User: How can a nanobody grip a site where greasy side chains lie beside polar loops and a charged helix? The target is an isomerase from Pedobacter cryoconitis, possibly just one domain of it.

Target: MQTIEESITQYGKAWSTKGLENIKMALKNCWTPVSTYVDTQNDMITGIDDLAAHINELHEQTPGNKLQQLSKVDHHHNSGRFSWEFTGPDGKKIPGMDFLEFNDQNQITSIVGFFGPFTDL

Starting nanobody: QVQLQESGGGLVQAGGSLRLSCAVSGSGLKLPVMDWYRQAPGKQRELVASLGLRGRTNYADSVKGRFTITRDNAKNTVYLQMNSLKPEDTAVYYCHAKIQPIGSREEPEDYWGQGTQVTVSS

Advisor: It has to cover nonpolar surface while finding hydrogen-bond partners for the polar groups it buries. At the start, the binder's CDR3 runs along the target's Gln41 and reaches Phe86, CDR1 meets Gln41 and Asn42, and CDR2 lies against the helix bearing Ala53, His54 and Glu57. Numbering is sequential along each chain, not by an antibody scheme. All structures and binding effects here are computed, with no experiment behind them.

User: What does S104R do in CDR3?

Advisor: It is predicted to impair binding. The binder's Ser104 makes a backbone hydrogen bond to the target's Gln41, but with arginine the complex cannot be modelled reliably. A long side chain may be hard to accommodate here. The starting design remains the current lead.

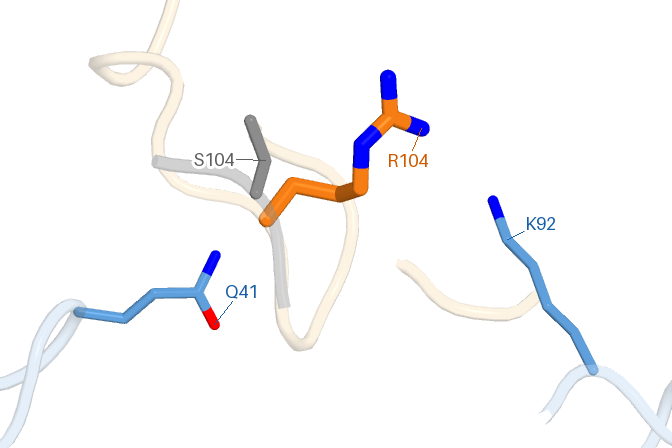
S104R near the target's Gln41 and Lys92, with the old side chain gray, the new one orange and target residues blue. These views use one predicted model apiece and draw its polar contacts as dashes; the text counts only contacts that most of the models share.

User: And P32R, in CDR1?

Advisor: The score is essentially unchanged. Pro32 has no consistent contact, while Arg32 hydrogen-bonds to the backbone of the target's Gln41. That bond brings no clear benefit in this design, so proline stays.

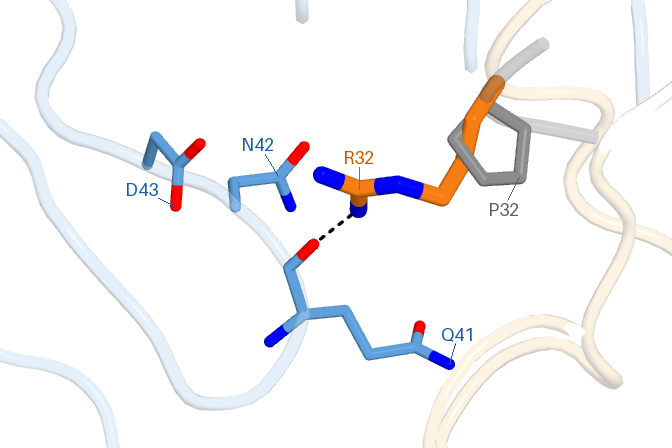
P32R beside the target's Gln41, Asn42 and Asp43.

User: What about L31Y/R54Y?

Advisor: This design is far inferior by the score and is dropped. Leu31 in CDR1 has no stable contact, whereas Arg54 in CDR2 lies against the target's Ile45, Asp50, Ala53 and His54 and bonds through its backbone to Glu57. The mutant has no dependable modelled placement, and neither tyrosine can be blamed individually.

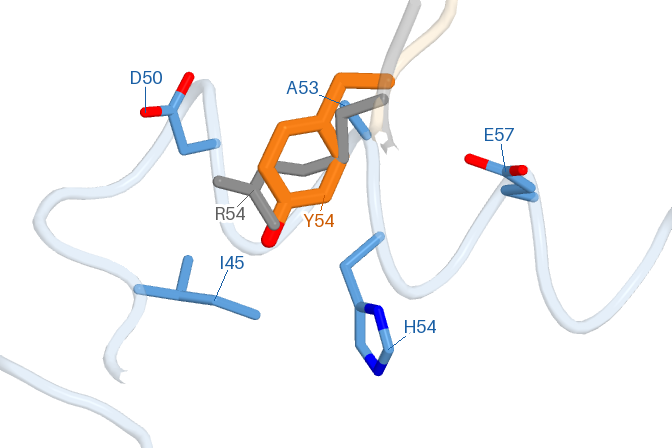
R54Y with the target's Ile45, Asp50, Ala53, His54 and Glu57.

User: How does E107P fare?

Advisor: It is predicted to impair binding and is not kept. Glu107 in CDR3 has no lasting hold on the target, yet with proline the binder's position becomes uncertain. Contacts don't explain this, though proline could restrict the loop's shape.

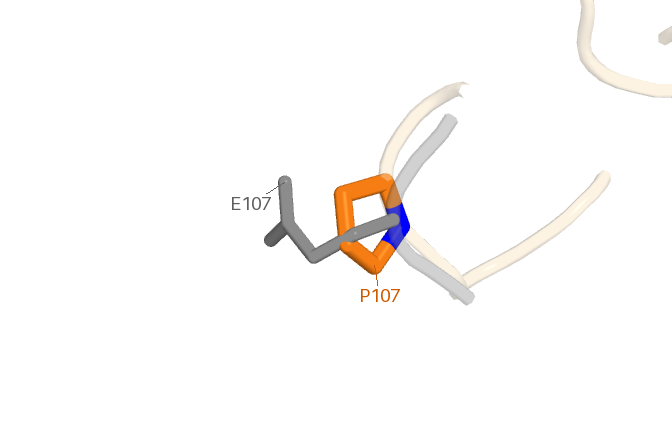
E107P, with no target residue close enough to be drawn.

User: What happens with K30Y/G103M?

Advisor: The pair is predicted to improve binding and becomes the current lead. In CDR1, Tyr30 retains lysine's contact with the target's Gln41 and hydrogen bond to Asn42, and also reaches Gln61. In CDR3, Met103 preserves glycine's backbone bond to Gln41 and extends among the target's Leu58, Phe86, Ile94 and Phe115. Filling that nonpolar pocket plausibly helps, but this design cannot separate the mutations.

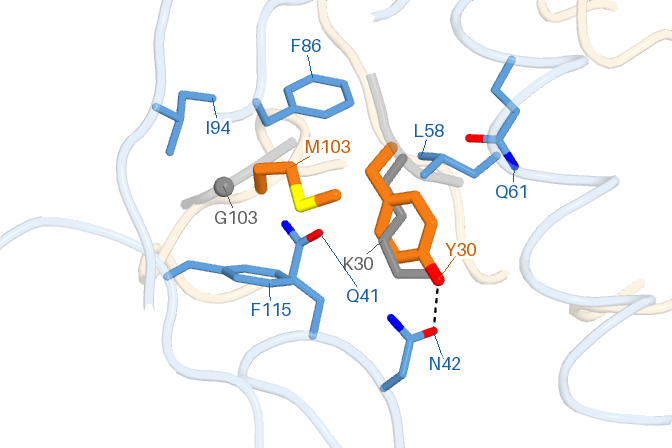
K30Y/G103M among the target's Gln41, Asn42, Leu58, Gln61, Phe86, Ile94 and Phe115.

User: And S27N/P101L on that design?

Advisor: The result is inferior by the score, so both are discarded. Ser27 in CDR1 grazes the target's Asp90, a contact Asn27 lacks. Leu101 in CDR3 makes the same backbone bond to Gln41 as proline. Such small differences explain little, although losing proline might loosen the loop.

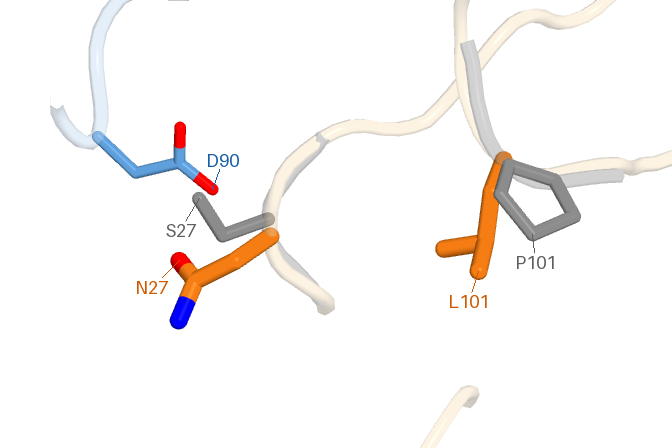
S27N/P101L, shown with the target's Asp90.

User: What does P32R do alongside Tyr30 and Met103?

Advisor: Here it is predicted to improve binding, and it joins the current lead. As before, arginine replaces an unengaged proline and bonds to the target's Gln41 backbone. Since the contact is the same, its value seems to depend on the rest of the binder.

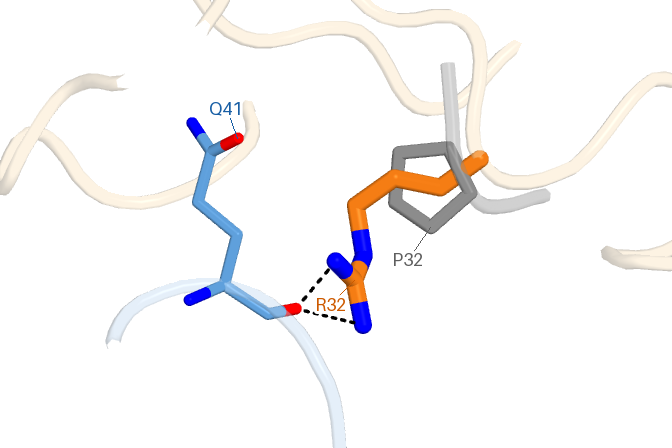
P32R next to the target's Gln41.

User: How about R54K?

Advisor: Lysine is predicted to impair binding, so Arg54 stays. The backbone bond to the target's Glu57 survives, but arginine's contacts with Ile45, Ala53 and His54 disappear. Positive charge alone is apparently insufficient, and the flat guanidinium group may cover this surface better.

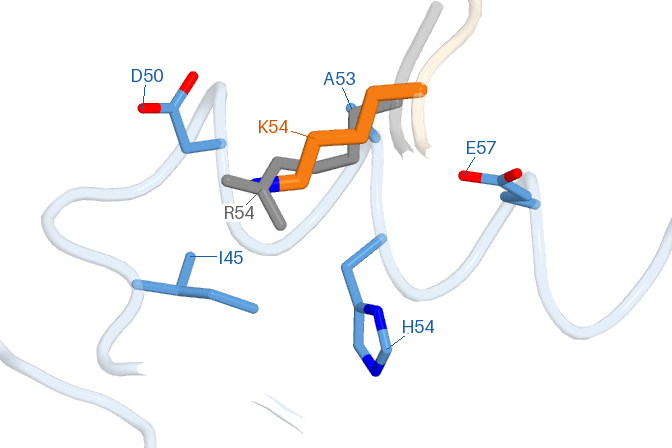
R54K facing the target's Ile45, Asp50, Ala53, His54 and Glu57.

User: And R54T/M103W?

Advisor: That combination is inferior by the score and is set aside. Of Arg54's partners on the target, Thr54 keeps only Ala53, losing even the backbone bond to Glu57. Trp103 retains Gln41, Phe86 and Phe115 and trades Leu58 and Ile94 for Trp15, Leu67 and Trp84, while the binder's Tyr30 picks up Leu58. Either the thinner helix contact or the bulky indole could be responsible.

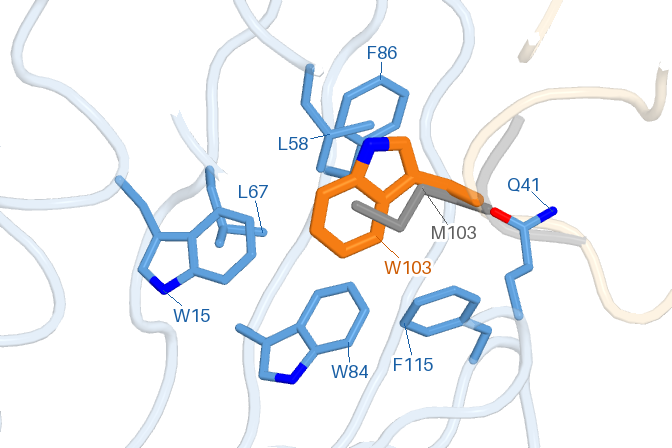
M103W among the target's Trp15, Gln41, Leu58, Leu67, Trp84, Phe86 and Phe115.

User: What comes of G28A/L31F in CDR1?

Advisor: Predicted binding holds about level, and the current lead stands. Ala28 skims the target's Asp90 as glycine does. Phe31 keeps the backbone bond that Leu31 now makes to Gln61 and adds side-chain contact there. Gains and losses elsewhere may cancel: the binder's Leu53 reaches Glu57 and Met103 swaps Leu58 for Trp84, while Arg54 leaves Ile45 and framework Asn73 loses its hydrogen bond to Glu60.

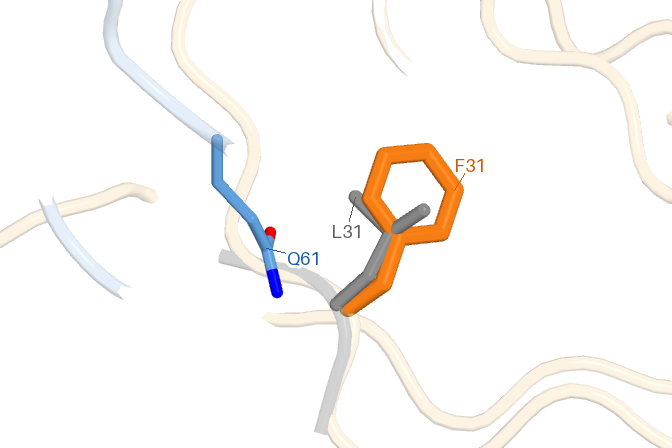
L31F beside the target's Gln61.

User: What about R54Y alone?

Advisor: This design is superior by the score and becomes the current lead. Tyr54 gives up the target's Ile45 but keeps Ala53, His54 and the backbone bond to Glu57, adding a hydrogen bond to His54 and side-chain contact with Glu57. A flat ring with a polar tip seems to suit this helix. The binder's Leu53 and Tyr30 also settle against Glu57, with Tyr30 leaving Gln41 and Asn42 as Arg32 bonds to Asn42. The earlier L31Y/R54Y result may therefore reflect Tyr31 or the different background.

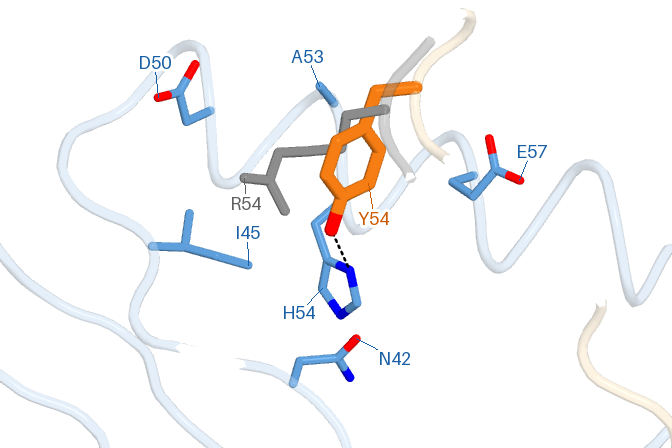
R54Y with the target's Asn42, Ile45, Asp50, Ala53, His54 and Glu57.

User: How does Q100T/M103G turn out?

Advisor: It is predicted to impair binding severely and is not adopted. In CDR3, Gln100 rests against the target's Gln41, which Thr100 only brushes. Gly103 keeps the backbone bond but vacates the pocket. Tyr30 gains the target's Leu58 as the binder's Ile102 loses it, and Arg105 lets go of Gly116 and Pro117. The empty pocket is a likely cause, though Thr100 may contribute.

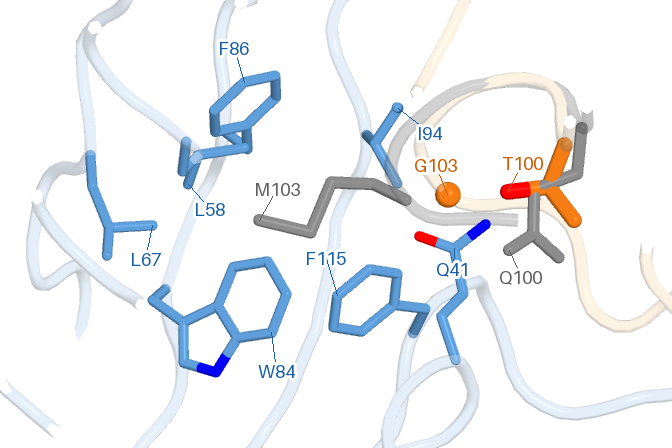
Q100T/M103G with the target's Gln41, Leu58, Leu67, Trp84, Phe86, Ile94 and Phe115.

User: And S104I?

Advisor: By the score, isoleucine is inferior, so serine stays. Its backbone bond to the target's Gln41 persists, but the binder's Arg32 loses its own bond there, Met103 shifts from Leu58 to Trp84, and Arg105 leaves Gly116. As with arginine, extra bulk at 104 may disturb the loop's seating.

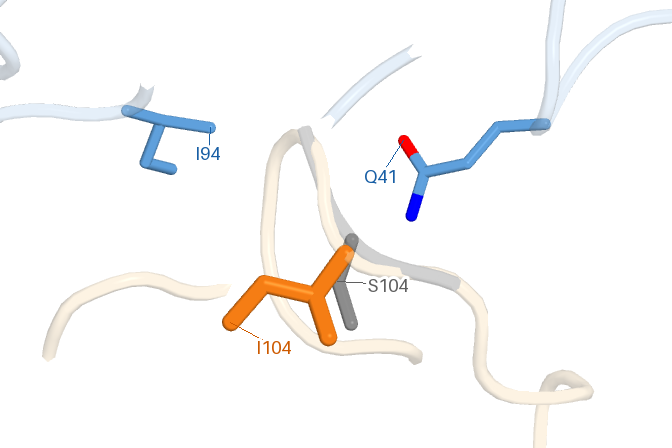
S104I between the target's Gln41 and Ile94.

User: What does M103F/S104Y do?

Advisor: Together they are predicted to impair binding heavily, and neither is kept. Both retain their backbone bonds to the target's Gln41. Phe103 adds Trp84 to methionine's partners, and Tyr104 reaches Ile94. However, the binder's Arg32 and Arg105 lose the same contacts as with S104I. That points toward crowding at 104, without clearing Phe103.

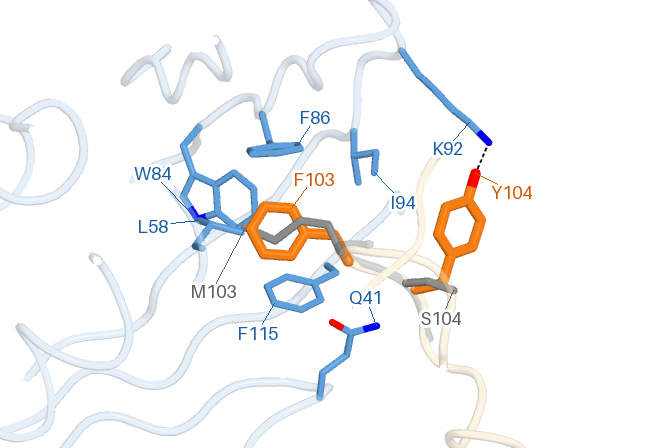
M103F/S104Y among the target's Gln41, Leu58, Trp84, Phe86, Lys92, Ile94 and Phe115.

User: And S27T/L31I?

Advisor: Predicted binding hardly moves, so the current lead is unchanged. Thr27 grazes the target's Asp90 like serine, and Ile31 keeps leucine's backbone bond to Gln61. Neither side chain appears to do much at the interface.

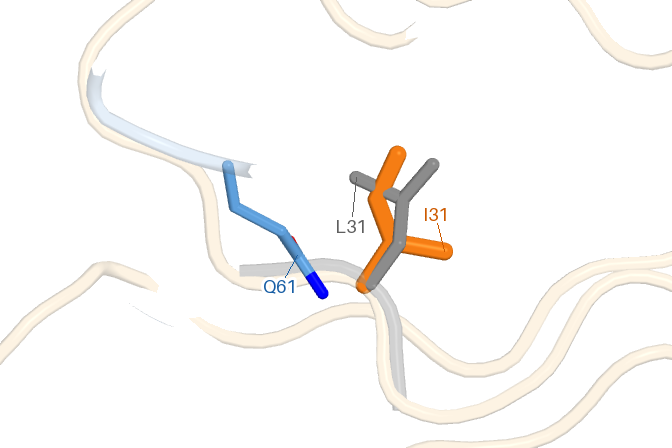
L31I next to the target's Gln61.

User: Which design is best overall?

Advisor: The one carrying K30Y/P32R/R54Y/G103M. It is far superior to the start by the score, and its interface is modelled with confidence.

Final nanobody: QVQLQESGGGLVQAGGSLRLSCAVSGSGLYLRVMDWYRQAPGKQRELVASLGLYGRTNYADSVKGRFTITRDNAKNTVYLQMNSLKPEDTAVYYCHAKIQPIMSREEPEDYWGQGTQVTVSS

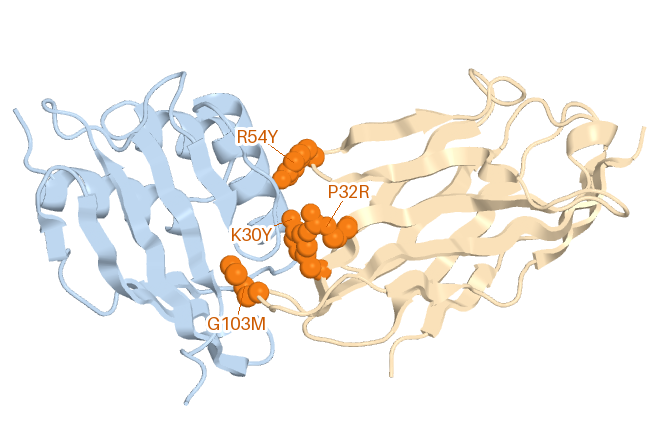
The final complex, with the target pale blue, the binder pale orange and side chains that differ from the start as orange spheres.

User: So what does this target want from a binder?

Advisor: The predictions favor a CDR3 whose backbone bonds to the target's Gln41 from positions 101, 103 and 104, flanked by Gln100 against Gln41 and Arg105 bonding to the backbone of Phe115 and Pro117. They favor a flexible nonpolar side chain, methionine, at 103 in the pocket of Leu58, Phe86, Ile94 and Phe115, with the binder's Ile102 alongside.

Along the target's helix, the preferred design places tyrosines at 54 and 30 and pairs framework Arg71 with Glu57. Arginine at 32 supplies hydrogen bonds to the target's Gln41 and Asn42, while 27, 28 and 31 tolerate some substitutions.

The predictions argue against bulk at 104, lysine at 54 and proline at 107. Designs with glycine restored or an aromatic ring at 103, or leucine at 101, also fall behind, though each carries a second mutation that may share the blame.